# Editing a helical minibinder against a bacterial ArsR-type protein

The target was a bacterial protein containing an ArsR-type helix-turn-helix domain, a fold common among DNA-binding regulators. The sequence used may represent only one domain of the protein.

Target sequence: MLNHMVEHDSHSLDTIFHALGDTTRRQMLGELAVGERTVGELAEPFAMSLAAASKHIKVLEAAGLIRRDVRGRTHVCSLDPAPLMSAHQWLGIYRRFWTDRLDTLEALLRNPPPLPAESPSPAKKENDDDRHADR

The site was helical, formed by target residues between Leu13 and Arg26 and between Trp90 and Arg110. It presented aromatic rings and leucines interspersed with charged side chains. The binder had 64 residues and met this surface with two helices.

Starting design: MSLEELKKEAEKIMKELFEEYLKAAESKSPYAYFIEEILMKQYERAERLKKEIEEKIKKEEAAQ

The two are predicted to dock like this:
């Protein structure tokens, strides 16, 4: 990876991608994208103990992907999008390499150049119709 | 660029994508899951483009 576009953020990319590598944690982040949740509310849909859910939430919090806000005795989790933006940006550099090549190919297919890129192939291949095209 | 050259370019991209996918699948990197997903999506796109190029080649041959 070229590091020219990426500065170290306050959470390492390795930590962020580790946190994102689990399906349950990604689903938890999806819930928080719609709105804040208490720890209990975040655990409820995932058929797991509160202790198991808390471990996932701690991994997300350590990666900076969620924030906790204490409101009285209640801990409310919310999405912090900054590490997601860092992960997205890094993956985007890699994705763009392939996307650019495929965009170029598709553009040529949709809007072929007006010149001879299409003529020479069919004319030259077979019998070519210069002098030795006969059989 | 001819349709045959476009087809060869699509095939080259597909081969490169598959090779990178195998590298990611063998790796223990925390990035591997996300890299594999990107590569699979791009491979599917490249495959669709290649099939479209092949259909266009067939139509040009049939029109002769």
């Amino acid at each position: 990876m070229l590091n020219h576009m990426v500065e170290h953020d306050s959470h390492s990319l390795d930590t962020i991608f580790h946190a994102l590598g689990d399906t349950t944690r990604r689903q938890m982040l999806g819930e928080l994208a719609v709105g804040e949740r208490t720890v209990g509310e975040l655990a409820e849909p995932f058929a797991m103990s509160l202790a198991a859910a808390s471990k996932h939430i701690k991994v997300l919090e350590a990666a900076g992907l969620i924030r906790r806000d204490v409101r009285g005795r209640t801990h409310v989790c919310s999405l912090d999008p900054a590490p997601l933006m860092s992960a997205h940006q890094w993956l985007g550099i890699y994705r763009r390499f392939w996307t650019d090549r495929l965009d170029t190919l598709e553009a040529l297919l949709r809007n072929p150049p007006p010149l001879p890129a299409e003529s020479p192939s069919p004319a030259k291949k077979e019998n070519d119709d210069d002098r030795h095209a006969d059989r | 660029m001819s349709l045959e050259e476009l087809k060869k370019e699509a095939e080259k991209i597909m081969k490169e994508l598959f090779e990178e996918y195998l590298k990611a699948a063998e790796s223990k990197s925390p990035y591997a899951y996300f890299i594999e997903e990107i590569l699979m999506k791009q491979y599917e796109r490249a495959e669709r483009l290649k099939k479209e190029i092949e259909e266009k080649i067939k139509k040009e041959e049939a029109a002769q």

All structures and binding outcomes here came from computation rather than measurement. Each mutant was built on the current lead, initially the starting design, and compared with it. Edit labels always refer to the binder.

## Around the target's Leu102, Phe17 and Leu105

R45A weakened predicted binding. In binder helix 2, Arg45 had rested against the target's Leu102 and formed salt bridges with Asp103 and Glu106. Alanine only grazed Leu102, and nearby hydrophobic contacts shifted. Arginine probably suited this spot because its stem could cover a leucine while its charged tip reached the acids.

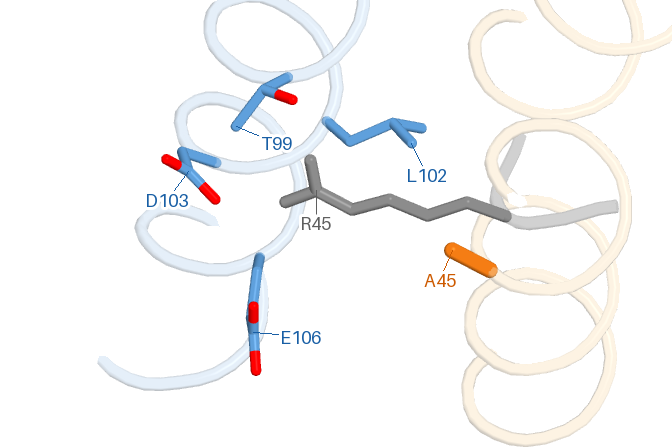
The R45A edit beside target Thr99, Leu102, Asp103 and Glu106, with the old side chain gray, the new one orange and target residues blue. Only one of the repeated predictions is pictured each time, with dashes for its possible hydrogen bonds; the text follows the consensus of the predictions, so the two can differ.

P30L also scored below the starting design. The binder's Pro30, early in helix 2, lay against the target's Phe17 and His18, whereas leucine met only His18. The compact proline ring may have fitted the aromatic surface better than a longer side chain could.

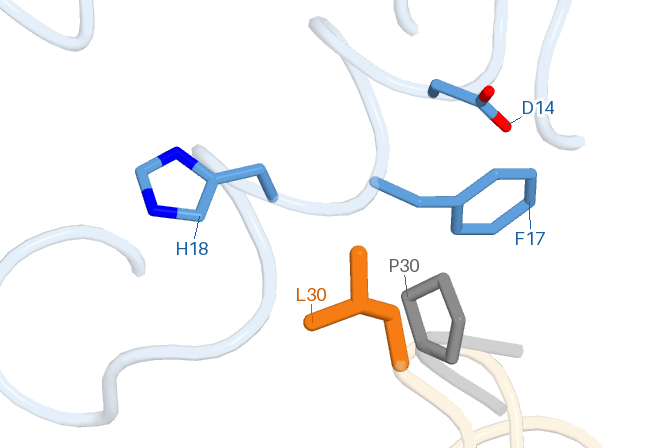
P30L with target Asp14, Phe17 and His18.

With A10G, predicted affinity was lower. Alanine and glycine at this helix 1 position each only brushed the target's Leu105, while elsewhere the binder's Phe34 lost touch with target Arg26. The local contacts explained little, although glycine's flexibility may have destabilized the helix.

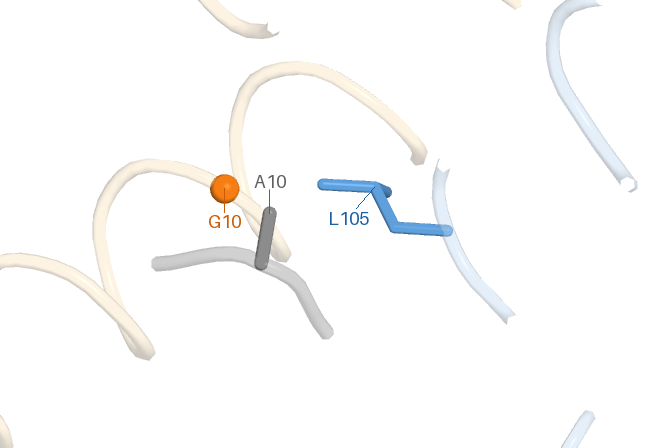
A10G with target Leu105.

The F34L mutant was less likely to bind, by the model. Phe34, in binder helix 2, spanned the target's Phe17, Leu20, Arg26 and Leu91. Leucine retained Phe17 and Leu91 but fell short of the others, suggesting that this pocket needed the breadth of a ring as well as hydrophobicity.

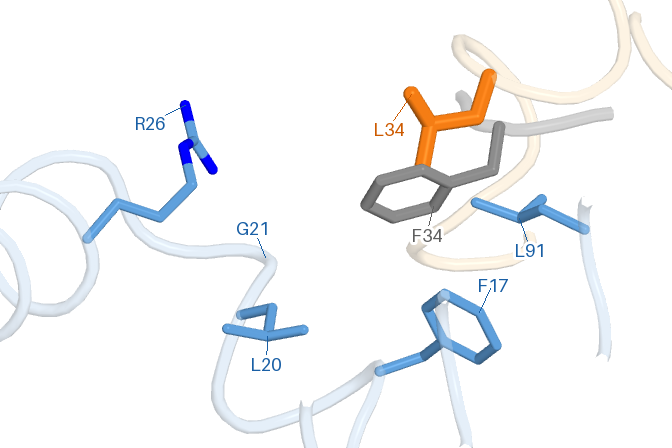
F34L with target Phe17, Leu20, Gly21, Arg26 and Leu91.

## Along the target's Leu91 to Arg110 stretch

Q42D was predicted to weaken binding. Gln42, midway along binder helix 2, lay against the target's Trp98 and Leu102 and hydrogen-bonded to Thr99. Aspartate kept Leu102 and gained a salt bridge with target Arg95, but gave up Trp98 and Thr99. The new charge pair apparently did not compensate, perhaps because the tryptophan was left less covered.

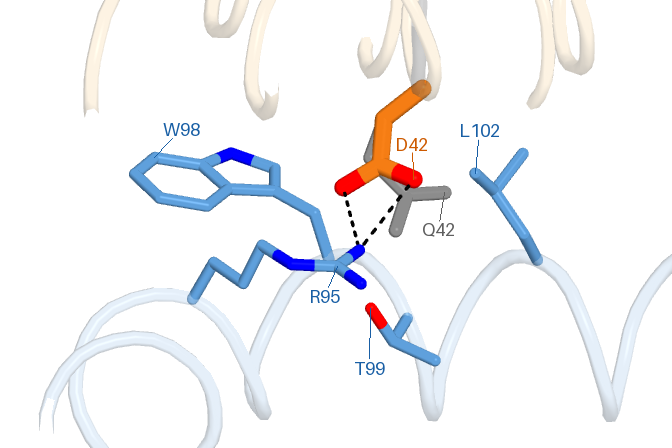
Q42D with target Arg95, Trp98, Thr99 and Leu102.

E52D left predicted affinity about the same. Late in binder helix 2, Glu52 paired with the target's Arg110 and leaned on Leu109. The shorter aspartate preserved the salt bridge without the leucine contact, which therefore seemed dispensable. The edit was not kept.

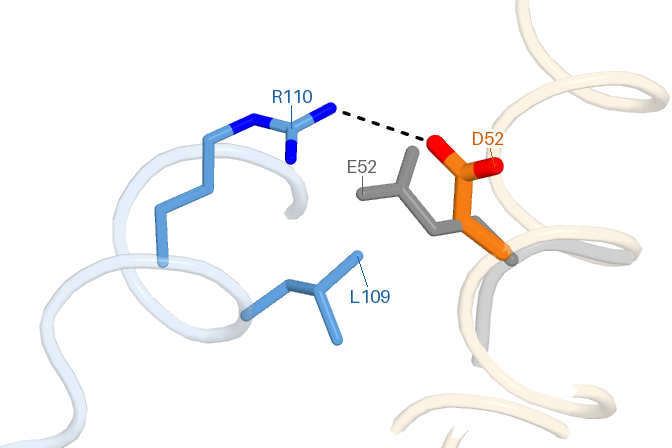
E52D with target Leu109 and Arg110.

Predicted binding was weaker for L6A. Near the start of binder helix 1, Leu6 nestled among the target's Leu105, Leu108 and Leu109. Alanine made only glancing contact with Leu105 and Leu108, and the binder's Leu49 also lost Leu105. A methyl group was probably too small to cover this hydrophobic cluster.

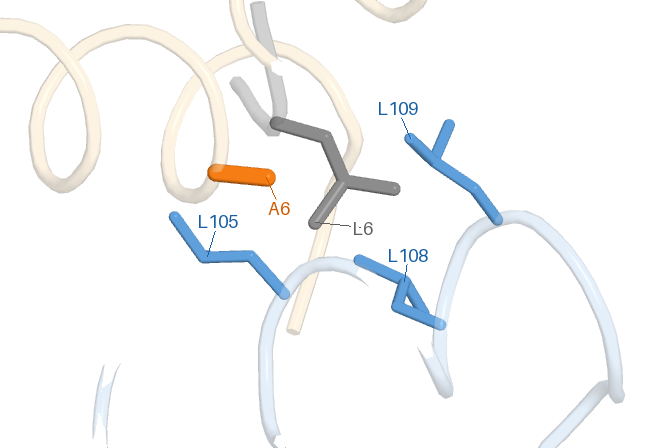
L6A with target Leu105, Leu108 and Leu109.

I38G scored below the current lead. Ile38, in binder helix 2, filled the space among the target's Leu91, Tyr94 and Arg95. Glycine made no lasting contact there, and the binder's Phe34 again lost target Arg26. An empty hollow and a more flexible helix could each have contributed.

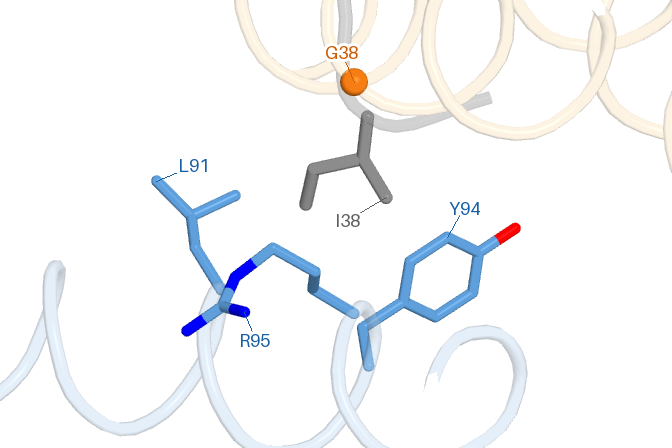
I38G with target Leu91, Tyr94 and Arg95.

## Around the target's Trp98

E20F and Y33E, made together, lowered predicted affinity. In binder helix 1, Phe20 touched the target's Trp98 just as Glu20 had. In helix 2, Tyr33 had lain against target Arg26, but glutamate did not engage it despite the complementary charge. Binder Phe34 also lost Arg26, and binder Leu39 lost target Tyr94. Uncovering Arg26 was a plausible cost, but the effects of the two edits could not be separated.

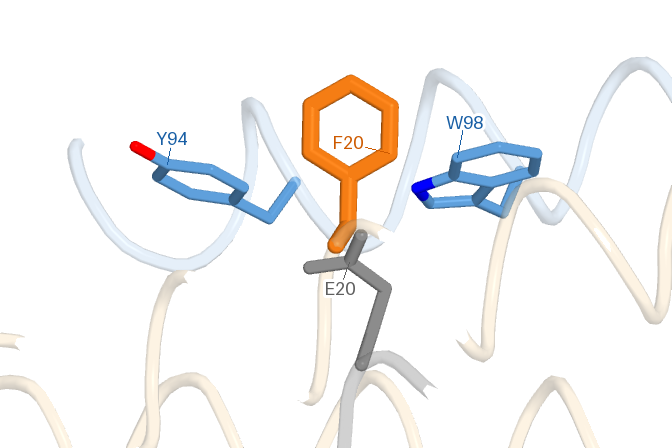
E20F with target Tyr94 and Trp98.

For E16D, predicted binding was essentially unchanged. Like Glu16, aspartate at this helix 1 position touched the target's Trp98 and formed a salt bridge with Arg101. Either acid seemed long enough for the job, and the current lead retained glutamate.

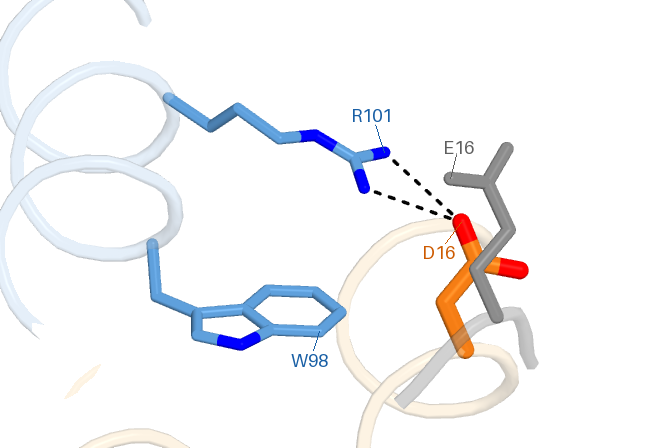
E16D with target Trp98 and Arg101.

Q42N scored about level with the current lead and was not adopted. Asparagine lost the hydrogen bond from binder Gln42 to the target's Thr99 but stayed against Trp98 and Leu102. Since the similarly sized aspartate had lost Trp98 and fared worse, covering that ring appeared more important than bonding to Thr99.

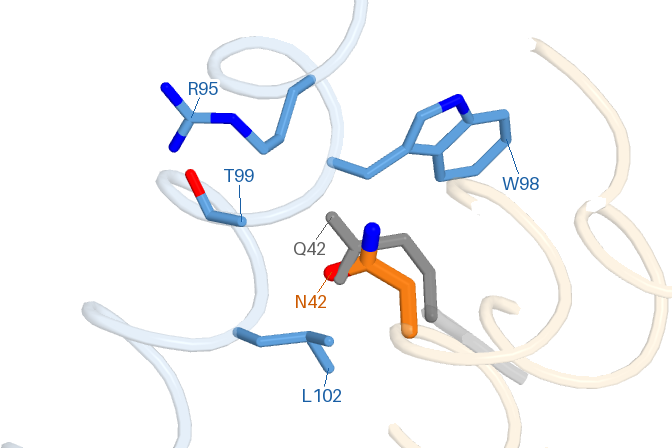
Q42N with target Arg95, Trp98, Thr99 and Leu102.

L17K made the binder far less likely to bind, by the model. Leu17, in binder helix 1, had sat against the target's Trp98. The mutant could not be placed reliably on the target, so its contacts could not be read. Lysine may have forced a charge into a hydrophobic region, disturbing the interface or the binder's own fold.

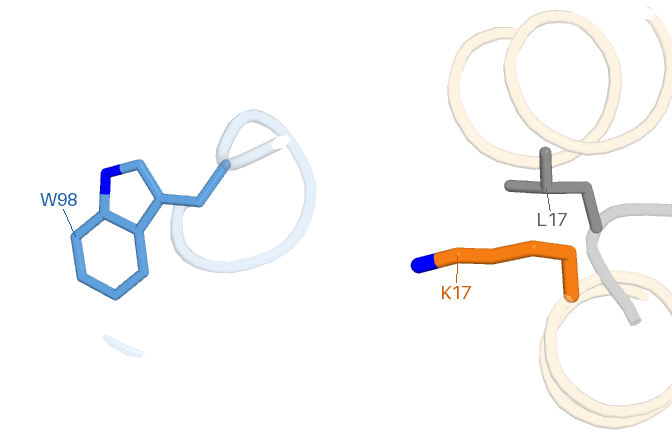
L17K with target Trp98.

## Around the target's Tyr94 and Leu105

I35L and L39D, made together, raised predicted affinity, and this mutant became the current lead. In binder helix 2, Leu35 kept the contacts of isoleucine with the target's Trp90 and Tyr94. Leu39 had touched Tyr94 and Trp98; aspartate left Trp98 but stayed against Tyr94 and hydrogen-bonded to it.

Elsewhere, binder Gln42 gained a hydrogen bond to the backbone of target Arg95, while binder Glu20 and Phe34 loosened from target Trp98 and Arg26, respectively. A carboxylate is a good partner for a tyrosine hydroxyl, which might explain the gain, but neither edit was tested alone.

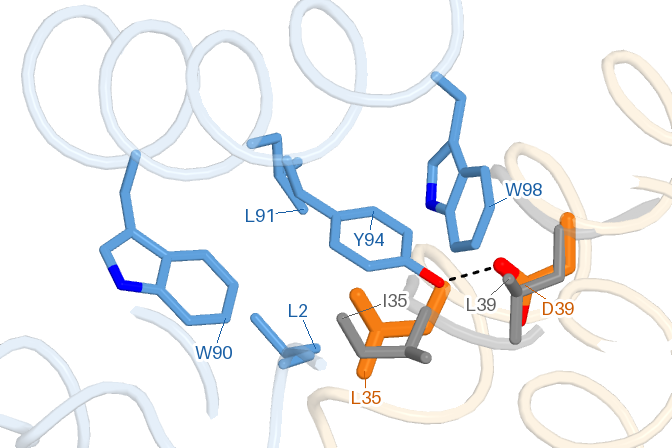
I35L and L39D with target Trp90, Leu91, Tyr94 and Trp98.

Predicted binding was stronger with A10V, which was carried forward. Valine at this helix 1 position settled against the target's Leu105, which alanine had only skimmed. Binder Ala46 gained contact with target Leu102 as Gln42 lost it. Near target Arg101, the salt bridge from binder Glu9 disappeared, as did the like-charge approach of binder Lys12. The progression from glycine through alanine to valine suggested that added hydrophobic bulk filled a gap beside Leu105.

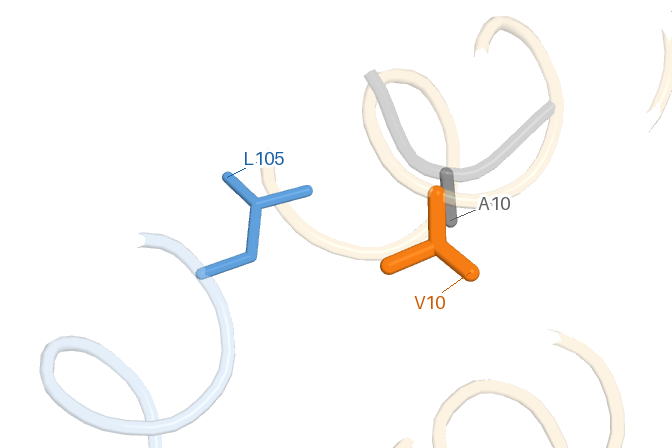
A10V with target Leu105.

E20L scored below the current lead. The binder's Glu20 by then only skirted the target's Tyr94 and Trp98, while leucine made firmer contact with Trp98. The contacts did not explain the decline. As with the earlier mutant containing phenylalanine here, a hydrophobic side chain near the tryptophan was no guarantee of a gain.

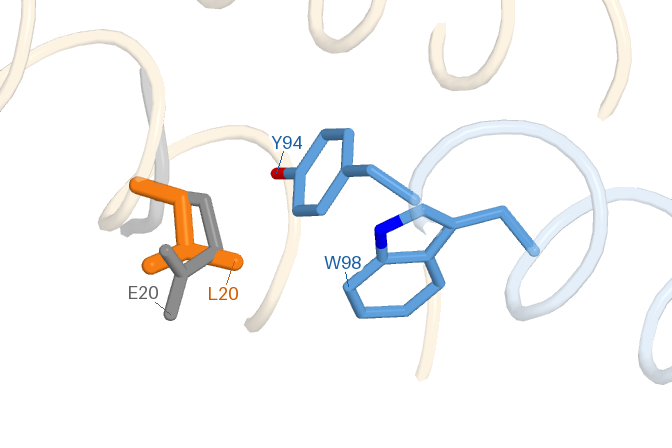
E20L with target Tyr94 and Trp98.

A24H was predicted to strengthen binding and joined the current lead. Ala24, late in binder helix 1, had no persistent contact with the target, and histidine reached Tyr94 only lightly. The ring may have helped shelter the edge of the interface, but so faint a contact left the reason uncertain.

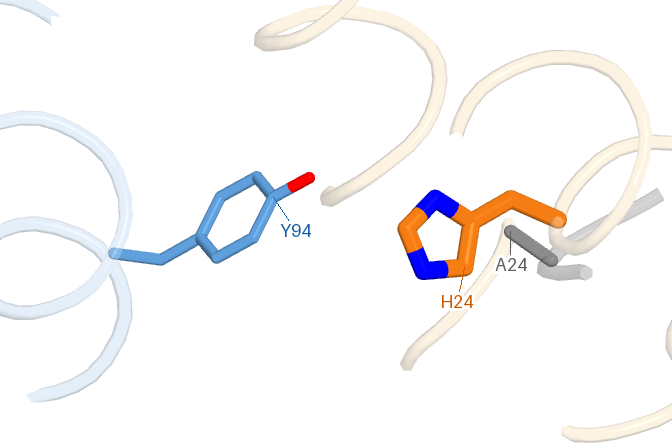
A24H with target Tyr94.

## The binder's second helix

With Q42K, predicted affinity was far lower. Binder Gln42 touched the target's Trp98 and hydrogen-bonded to Thr99 and the backbone of Arg95. Lysine retained the Trp98 and Thr99 interactions but lost the backbone bond. That loss seemed too small for the drop, since the starting design had also lacked the bond. A positive charge close to Arg95 was a more plausible cause.

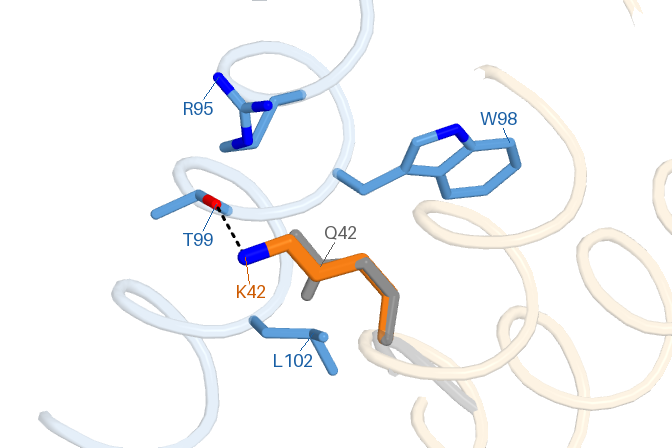
Q42K with target Arg95, Trp98, Thr99 and Leu102, the old binder laid onto the new pose.

Q42E scored about the same as the current lead, which kept its glutamine. Glutamate stayed against the target's Trp98 but lost the hydrogen bonds to Thr99 and the Arg95 backbone, so these appeared expendable. Taken together, the variants suggested that binder position 42 needed to touch Trp98, which aspartate had not, without bringing a positive charge, which lysine had.

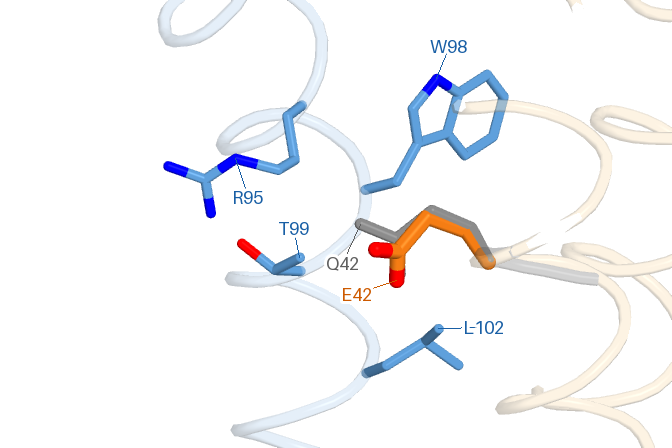
Q42E with target Arg95, Trp98, Thr99 and Leu102, the old binder laid onto the new pose.

F34L, now made on the current lead, gave far weaker predicted binding. Leucine again kept the target's Phe17 and Leu91 while losing Leu20 and Arg26. This time the binder's Tyr31 also lost contact with target Leu13 and its hydrogen bonds to the side chain and backbone of Asp14. The Phe34 ring may have helped seat this whole end of helix 2, which would account for the larger penalty.

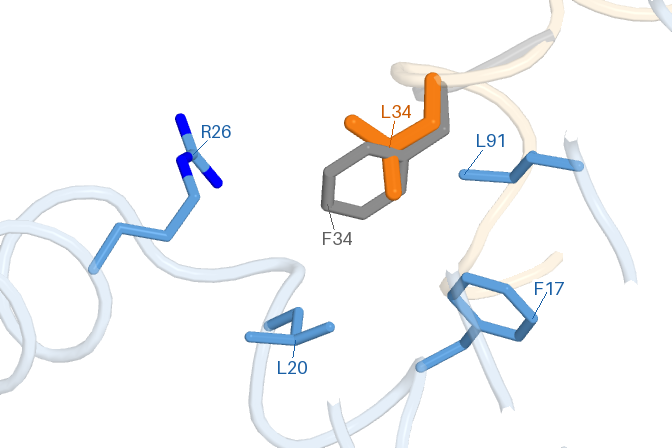
F34L with target Phe17, Leu20, Arg26 and Leu91.

## The whole interface

The best design overall carried A10V, A24H, I35L and L39D. It scored far above the starting design, and its interface was predicted with confidence.

Final design: MSLEELKKEVEKIMKELFEEYLKHAESKSPYAYFLEEIDMKQYERAERLKKEIEEKIKKEEAAQ

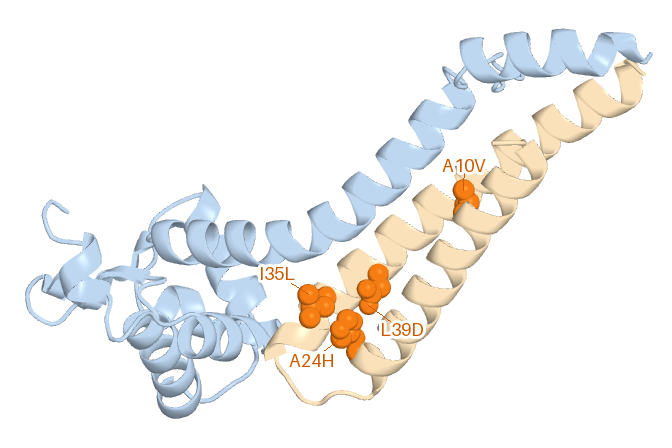
The whole final complex, with the target pale blue, the binder pale orange and side chains that differ from the start shown as orange spheres.

The predictions favored a continuous hydrophobic strip on the binder. At one end, they preferred a broad ring at Phe34 for the pocket formed by target Phe17, Leu20, Arg26 and Leu91, with compact Pro30 beside it. Binder Tyr31 and Tyr33 added hydrogen bonds there, though neither was edited alone. In the middle, binder Ile38 filled the hollow by target Leu91 and Tyr94, and binder Leu17 covered target Trp98. At the other end, binder Leu6 and Val10 supplied bulk against the leucine cluster around target Leu105.

Among polar positions, the predictions favored binder Arg45 facing target Asp103 and Glu106. They accepted either acid at binder positions 16 and 52, opposite target Arg101 and Arg110, and glutamine, asparagine or glutamate at position 42. Near target Tyr94, they favored the binder pair Leu35 and Asp39, along with His24, whose role remained unclear.

The predictions argued most strongly against lysine at binder positions 17 and 42 and against shrinking Phe34 to leucine. They also disfavored glycine at positions 10 and 38, alanine at 6 and 45, aspartate at 42, and leucine at 20 and 30.